Nanobody binding to a fungal translationally controlled tumor protein homolog

One target lysine stands out at this site, because the starting nanobody holds it both with backbone hydrogen bonds from CDR1 and with nonpolar side chains. It belongs to a largely helical patch on the translationally controlled tumor protein homolog from Leotiomyceta. Every structure and outcome here reflects how a predictive model sees the interface, and none comes from an experiment.

Target sequence: MLIYNDIISGDEMISDSFDLKEVGNVVYEADCAMITLGAVEVDTGANASAEEAEEALDDGEVKVNNIINIFRLQPIPKFSKKEFIAYLKGYLGAVTKQLTEKLELEQLPEDQIKAQVKGFQDATAAFVKQTLLPNFDKYDFYTGENMDPKGMIALLNYREDGVTPYFTFWKHGLKATKV

Starting nanobody sequence: EVQLQASGGGLVQAGGSLRLSCAASGRTSSLIVWAWFRQAPGKEREFVTAIEWLDDDTSYTDSVKGRFTISRDNAKNTVYLEMNSLKPEDTAVYYCATGSGIGDTITPKASKYEYWGQGTQVTVSS

Predicted starting complex, target first:
């Protein structure tokens, strides 16, 4: 199993236990599910019937987004579009720097490093122009557990069906660790 | 795959004005940042100004602040450089450049811009 950590904050953001759909060569999208937690049930949390078990587990229980709960993602107040662009420029600048340093440590030739960084910047710009900003008002904002102000902001939206939540994570802002 | 066409240069007397244009064609979907550079005879190419189209953030080199204005027209994929109060020291070939860089995209570093126009001559007589 691979755990994906934010390269800026170190927070665990997502894992490959979820189906990660790569979009535009720059993001992973992961569909969420709503799950029921037995908040402080001491014994079992189970009750009379399958249908009533879901409602009976609601005594001290809540329905939560599975990705938010598992990775302890923290909601933050939504930025204005201008504030988010300012944040995003700083964040993606930091990601670009770390990508460049990683490729230098891997001893790639300078022209190959420039080509990969350019490919990242081109794909990112296209995604921001074509998908992120046109849908800006539909996103809710989440940080990793430690709420690092310079760390990744994961974006929560709904699929076209209006009911399936999904998160968007920056692929190059993640580092995979095998566990 | 992106082509830039710069135009609007010419001969002007000191104190005069010119408006340069730079139109982009081809695969423009990734273009975020636009810049003007200039190169005077015997000098290295230098940064003049840049604009970032996401939020119209701009930067100007000190010698042109208050005299030059960069702007853009998204529908035409075109950026402009309005040059006022021109001085003989502004005499140069002016190049437009563009790229997709986010982060430190408003930068004086020419290497951050992948696509370049051919340049347009600006000559300011005293």
């Amino acid at each position: 199993m691979l755990i994906y950590n934010d390269i800026i904050s170190g927070d665990e953001m997502i894992s490959d236990s979820f189906d990660l759909k790569e979009v535009g060569n720059v993001v992973y999208e992961a569909d969420c599910a709503m799950i029921t937690l037995g908040a402080v049930e001491v014994d079992t949390g189970a009750n009379a019937s399958a249908e009533e078990a879901e409602e009976a587990l609601d005594d001290g229980e809540v329905k939560v987004n599975n990705i938010i709960n598992i990775f302890r993602l923290q909601p933050i107040p939504k930025f204005s579009k201008k504030e988010f662009i300012a944040y995003l420029k700083g964040y993606l600048g930091a990601v670009t720097k770390q990508l460049t340093e990683k490729l230098e440590l891997e001893q790639l030739p300078e022209d190959q490093i420039k080509a990969q960084v350019k490919g990242f910047q081109d794909a990112t710009a296209a995604f921001v122009k074509q998908t992120l900003l046109p849908n800006f008002d539909k996103y809710d904002f989440y940080t990793g557990e430690n709420m690092d102000p310079k760390g990744m902001i994961a974006l929560l939206n709904y699929r076209e069906d209006g009911v399936t939540p999904y998160f968007t994570f920056w692929k190059h802002g993640l580092k995979a660790t095998k566990v | 795959e992106v082509q830039l066409q710069a135009s609007g240069g010419g001969l002007v007397q000191a104190g005069g004005s010119l408006r340069l244009s730079c139109a982009a064609s081809g695969r423009t979907s990734s273009l975020i940042v636009w810049a003007w550079f200039r190169q005077a005879p015997g000098k290295e190419r230098e940064f003049v100004t840049a604009i970032e189209w996401l939020d119209d953030d701009t930067s100007y080199t000190d010698s042109v602040k208050g005299r030059f204005t960069i702007s853009r027209d998204n529908a035409k994929n075109t950026v402009y450089l309005e040059m006022n109060s021109l001085k003989p020291e502004d005499t140069a070939v002016y190049y437009c450049a563009t790229g997709s860089g986010i982060g430190d995209t408003i930068t004086p570093k020419a290497s951050k811009y992948e696509y370049w126009g051919q340049g347009t001559q600006v000559t300011v007589s005293s």

Residues are numbered sequentially along each chain, with no antibody numbering scheme. The lysine is the target's Lys129, which hydrogen bonds to the backbone of binder Thr28, Ser29 and Leu31 and lies against binder Ile32 and Trp53. Acidic residues in CDR2 pair with target Lys89, while binder Leu54 and Ile102 cover nonpolar surface. Each design is compared with the parent sequence, meaning the best one up to that point. Swaps are always in the binder.

1. With proline in place of Ile32 in CDR1, the predicted effect is strongly negative. Ile32 rests against target Ala125 and Lys129, whereas the variant cannot be placed on the target with confidence. Proline restricts the backbone and has no amide hydrogen, so it may distort the neighboring stretch that holds Lys129. The parent sequence stays.

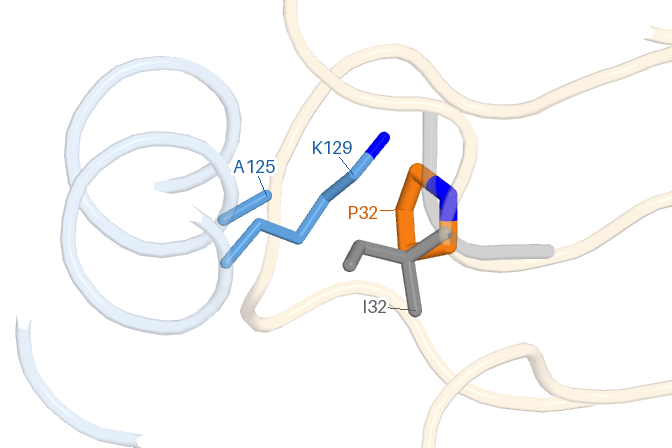
Proline in place of Ile32, overlaid on the parent's pose near target Ala125 and Lys129, with the old side chain gray, the new one orange and target residues blue. The close-ups each come from a single predicted structure, whose polar contacts are dashed; the discussion ignores those that don't recur across predictions.

2. Threonine in place of Leu31, together with glutamine in place of Ile32, also has a strongly negative predicted effect. The parent's Leu31 backbone bond to target Lys129 and its Ile32 packing give way to an uncertain binding mode. Both swaps make CDR1 more polar and could unsettle the loop, but their contributions cannot be separated. Neither is kept.

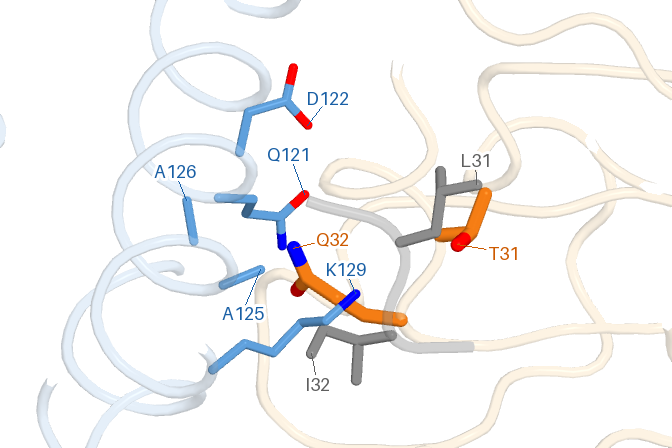
Threonine in place of Leu31 and glutamine in place of Ile32, overlaid on the parent's pose near target Ala125, Ala126 and Lys129.

3. This design has methionine in place of Trp34 in CDR1 and aspartate in place of Glu52 in CDR2, and the predicted effect is positive. Neither residue at position 34 touches the target consistently. The shorter Asp52 keeps the salt bridge to target Lys89 but gives up the packing that glutamate made there. Elsewhere, binder Arg27 and Ser30 gain a salt bridge and a hydrogen bond, respectively, to target Asp122, and binder Leu54 reaches Lys129. Binder Ile32 loses its packing, and binder Asp55 its salt bridge to Lys89. The loops appear to settle differently, though neither swap can be credited alone. Both enter the parent sequence.

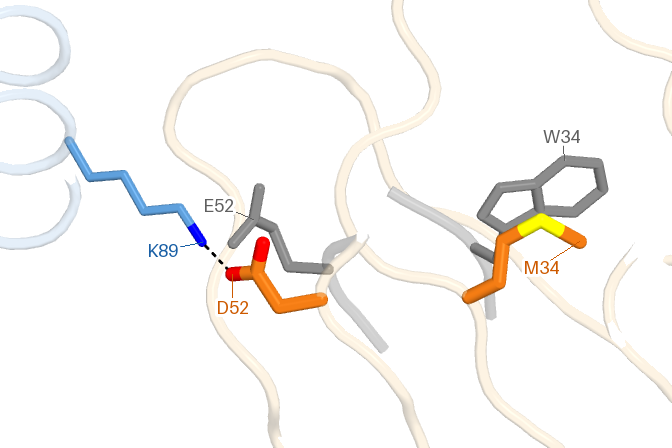
Methionine in place of Trp34 and aspartate in place of Glu52, with target Lys89.

4. For phenylalanine in place of Asp55 in CDR2, the predicted effect is sharply negative. Asp55 only grazes target Lys82 and Ile85, yet without it the model finds no reliable arrangement of the complex. Such light contacts do not explain the loss. The aspartate may support the loop's turn or suit the nearby target lysines, and it is retained.

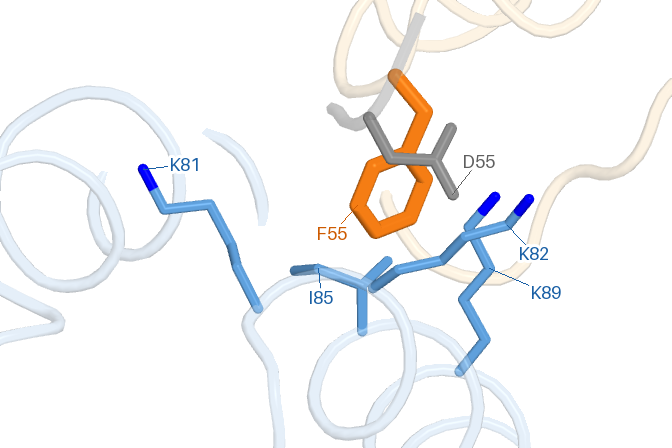
Phenylalanine in place of Asp55, with target Lys81, Lys82, Ile85 and Lys89.

5. Valine in place of Leu54, also in CDR2, gives a strongly negative predicted effect. Leu54 nestles among target Ile85, Val128, Lys129 and Leu133, while the valine design has no dependable pose. Valine is shorter and branches next to the backbone, so it probably cannot fill this hydrophobic patch. Leucine stays.

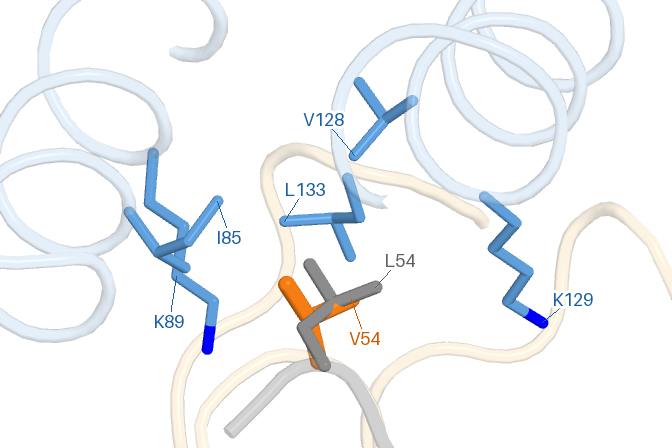
Valine in place of Leu54, with target Ile85, Val128, Lys129 and Leu133.

6. The predicted effect of methionine in place of Leu54 is negative. Methionine still meets target Ile85 and Leu133 but loses Val128 and Lys129, and a distant hydrogen bond from binder Tyr115 to target Lys118 also disappears. Taken with the valine result, this suggests that the patch needs both the reach and the forked tip of leucine. The parent sequence is unchanged.

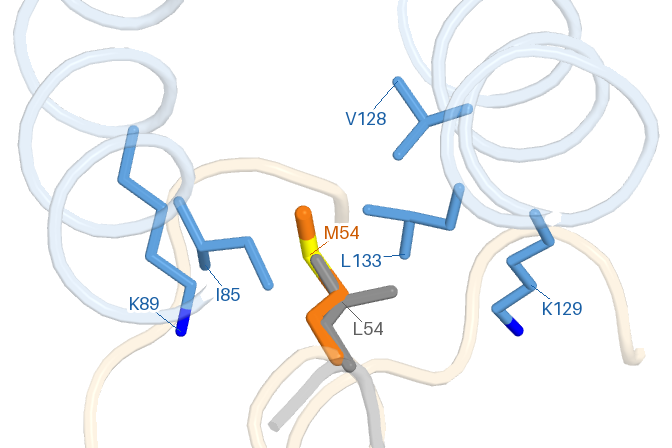
Methionine in place of Leu54, with target Ile85, Val128, Lys129 and Leu133.

7. Leucine in place of Gly103 in CDR3 has a positive predicted effect. Glycine merely brushes target Lys89, whereas leucine lies against target Leu92 and Gly93. A helix glycine leaves room for a partner's side chain, and filling that room plausibly accounts for the gain. Binder Ile102 trades contact with target Thr124 for Gln121. The design improves despite losing the hydrogen bond from binder Ser30 to target Asp122 and the salt bridge from binder Glu114 to target Lys118. Leu103 is carried forward.

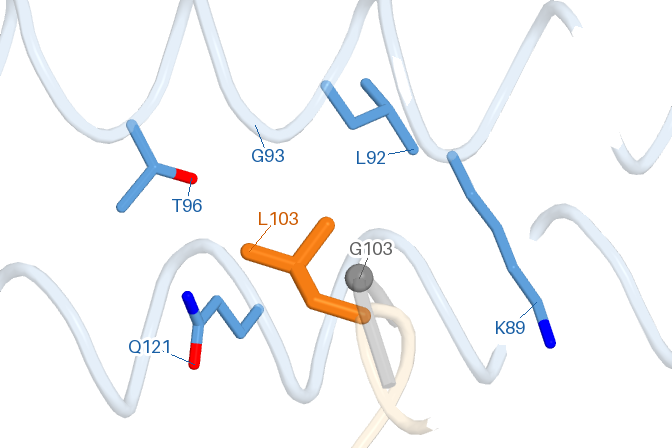
Leucine in place of Gly103, with target Lys89, Leu92, Gly93, Thr96 and Gln121.

8. When CDR1 carries proline in place of Thr28 and leucine in place of Ile32, the predicted effect is heavily negative. In the parent, the Thr28 backbone bonds to target Lys129, and Ile32 sits only loosely against target Lys89, Ala125 and Lys129. The variant's placement is uncertain. Proline could bend the backbone away from Lys129, or leucine could fit the loop poorly, and this design cannot tell them apart. Both swaps are dropped.

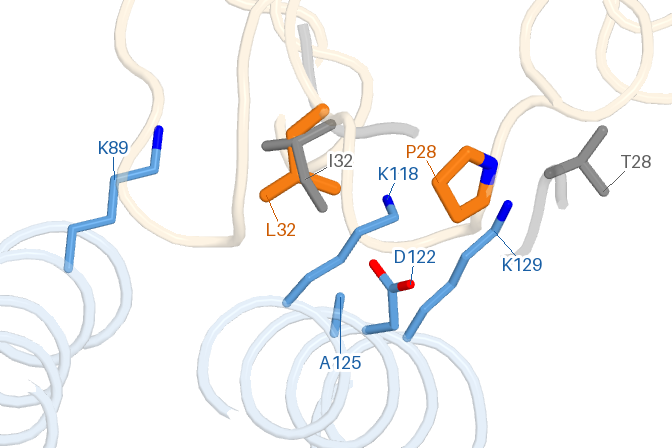
Proline in place of Thr28 and leucine in place of Ile32, with target Lys89, Asp122, Ala125 and Lys129.

9. Glutamate in place of Asp57 in CDR2 and valine in place of Thr105 in CDR3 have a roughly neutral predicted effect. The salt bridge from Asp57 to target Lys82 fades to a glancing contact, and valine, like threonine, just skims target Lys89. The bridge seems dispensable, unless the two swaps offset each other. The parent sequence stands.

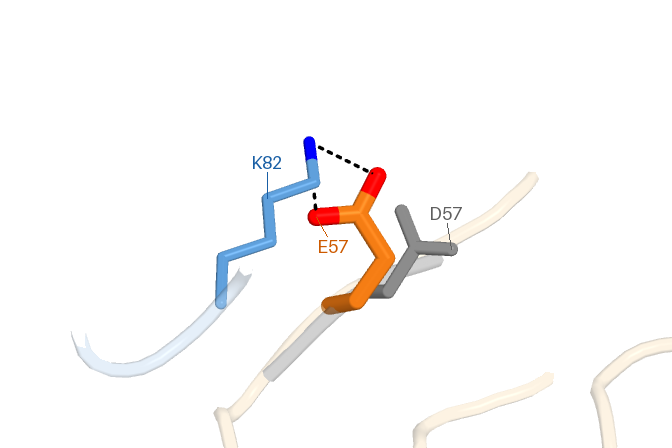
Glutamate in place of Asp57, with target Lys82.

10. With aspartate in place of Glu114 in CDR3, the predicted effect is neutral. Glu114 has no persistent contact with the target in this parent, and the shorter acid makes none either. The swap is not adopted.

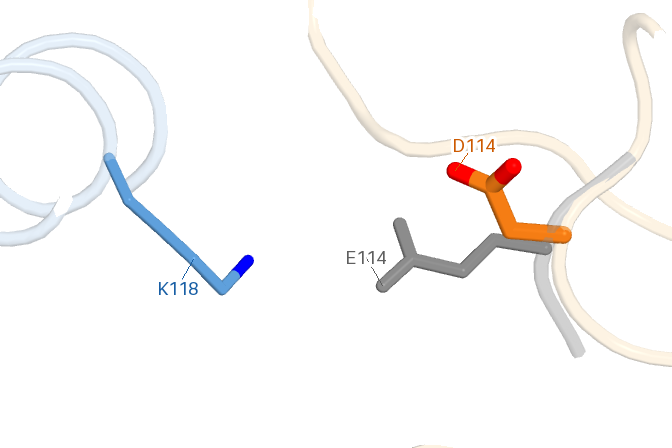
Aspartate in place of Glu114, with target Lys118.

11. The predicted effect of isoleucine in place of Thr105 is negligible. Both side chains make only marginal contact with target Lys89, so the added hydrophobic bulk apparently finds little to bury. Thr105 remains.

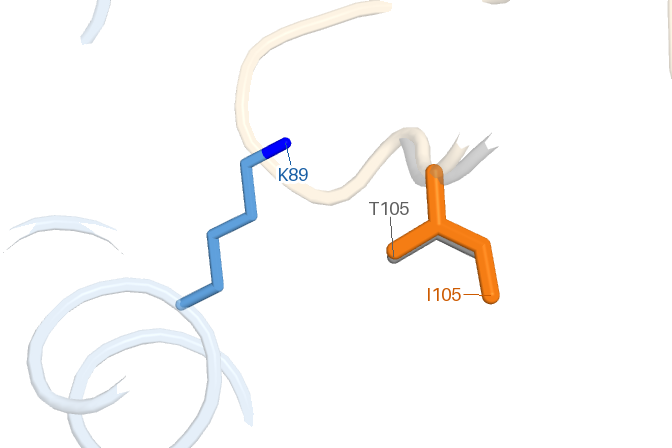
Isoleucine in place of Thr105, with target Lys89.

12. Phenylalanine in place of Leu103 produces a large negative predicted effect. The ring leaves target Leu92 and Gly93 and lies against target Thr96 and Gln121 instead. Since leucine does better than both glycine and phenylalanine, the space probably suits a medium-sized aliphatic side chain and cannot take a rigid ring. Leu103 is kept.

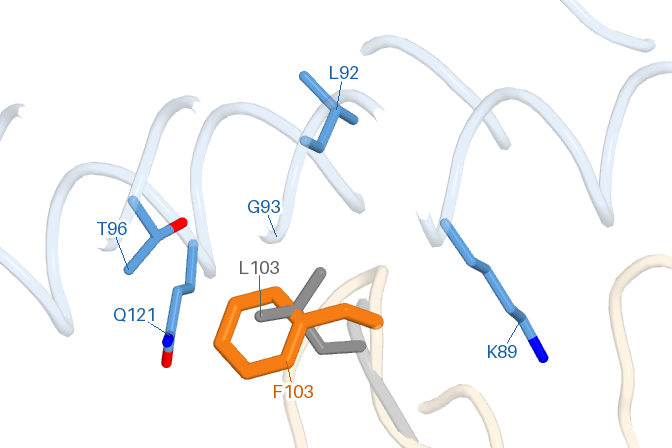
Phenylalanine in place of Leu103, with target Leu92, Gly93, Thr96 and Gln121.

13. For glutamate in place of Ser29 in CDR1, the predicted effect is about neutral. Serine's contact with target Ala126 is lost, but the backbone hydrogen bond to target Lys129 survives. The main chain seems to matter more here than the side chain, and the added charge forms no salt bridge. The parent sequence keeps serine.

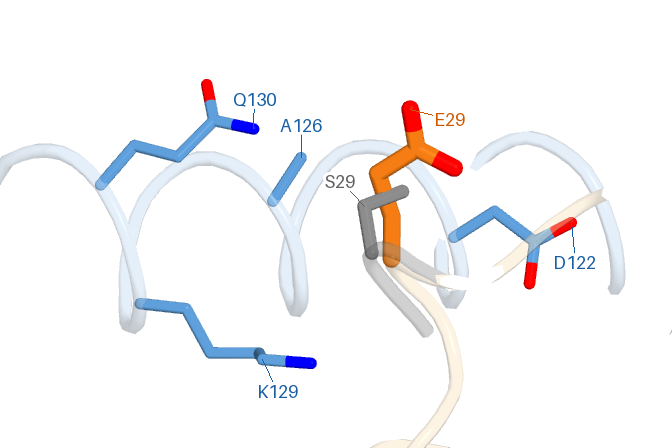
Glutamate in place of Ser29, with target Asp122, Ala126, Lys129 and Gln130.

14. Isoleucine in place of Glu114 has no appreciable predicted effect. Neither side chain engages the target consistently, which may be why removing the charge costs nothing. The swap is set aside.

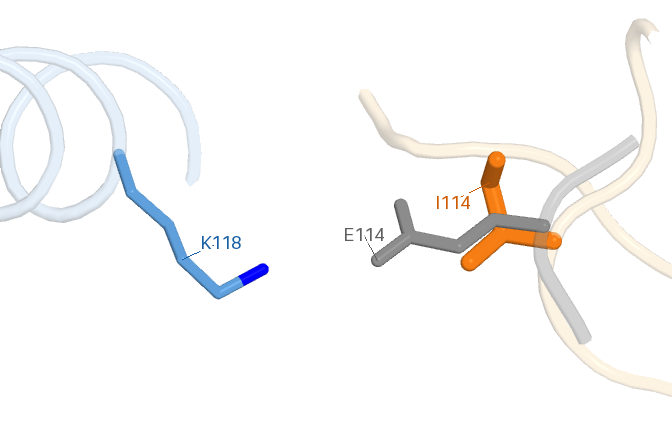
Isoleucine in place of Glu114, with target Lys118.

15. With lysine in place of Glu114, the predicted effect is again neutral. Lysine, too, forms no lasting contact. Tolerance of acidic, nonpolar and basic residues suggests that this position contributes little in this parent, and glutamate stays.

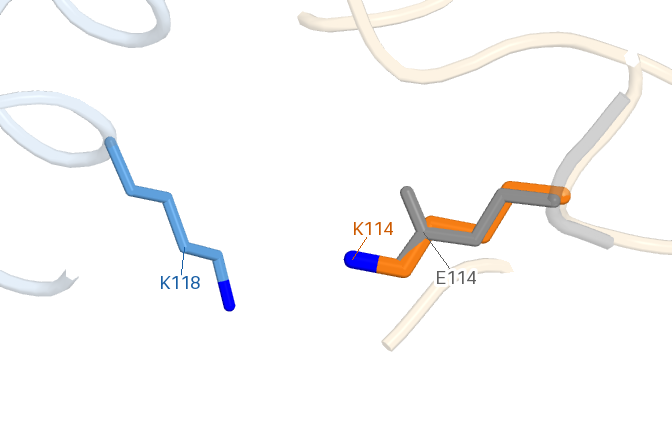
Lysine in place of Glu114, with target Lys118.

16. The predicted effect of leucine in place of Asp104 in CDR3 is strongly positive. Both residues hydrogen bond to target Lys89 through the backbone, and the leucine side chain adds no direct packing. The changes lie elsewhere: binder Ile32 returns to target Ala125 and Lys129, and binder Ser100 gains a hydrogen bond to target Lys118. Meanwhile, binder Arg27 loses its salt bridge to target Asp122, and binder Leu54 lets go of target Val128. Local contacts do not explain the gain, which may come from a change in how CDR3 is seated. This design becomes the parent sequence.

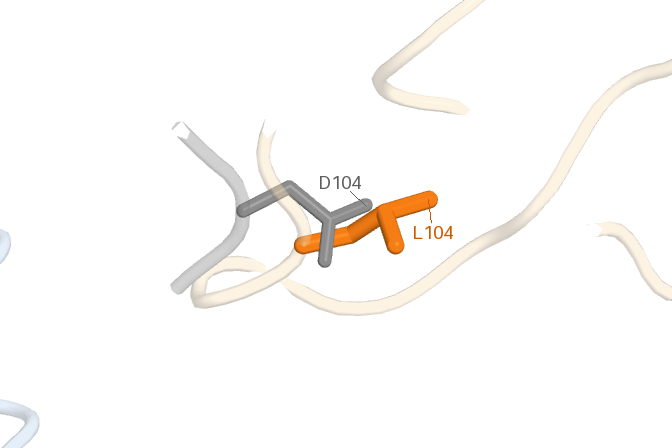
Leucine in place of Asp104, with no target residue near enough to be drawn.

Design 16 is the best overall, carrying Met34, Asp52, Leu103 and Leu104. Its predicted effect relative to the start is strongly positive, and its interface is modelled with confidence.

Final nanobody sequence: EVQLQASGGGLVQAGGSLRLSCAASGRTSSLIVMAWFRQAPGKEREFVTAIDWLDDDTSYTDSVKGRFTISRDNAKNTVYLEMNSLKPEDTAVYYCATGSGILLTITPKASKYEYWGQGTQVTVSS

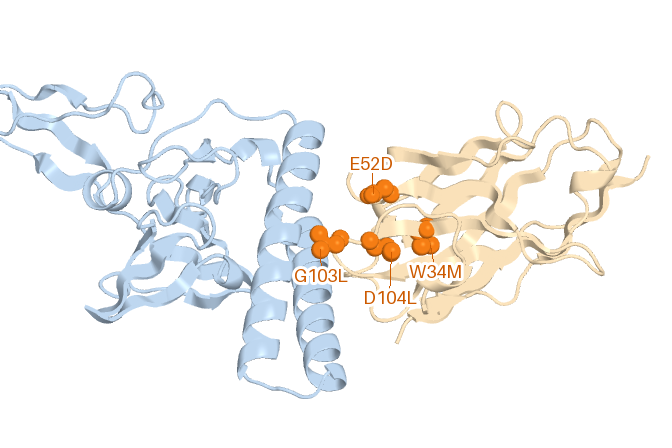
The whole final complex, with the target pale blue, the binder pale orange and side chains that differ from the start as orange spheres.

The predictions favor a binder that holds target Lys129 through the backbone at positions 28 and 31, with Ile32 and Trp53 alongside it. They favor leucine at binder position 54, against target Ile85 and Leu133. In CDR3, they favor Ile102 across target Leu92, Ala125 and Val128, leucine at 103 over target Gly93, and leucine rather than aspartate at 104. Polar contacts complete the modelled interface: an acid at binder position 52 pairs with target Lys89, and binder Ser100 and Gly101 hydrogen bond to target Asp122.

Binder positions 29, 105 and 114, and perhaps 57, appear tolerant, although Glu114 regains its salt bridge to target Lys118 in the final model. The predictions argue against proline at 32, phenylalanine at 55 or 103, and valine or methionine at 54. They also advise caution throughout the CDR1 stretch around target Lys129, where both paired swaps that include Ile32 fare much worse than their parents.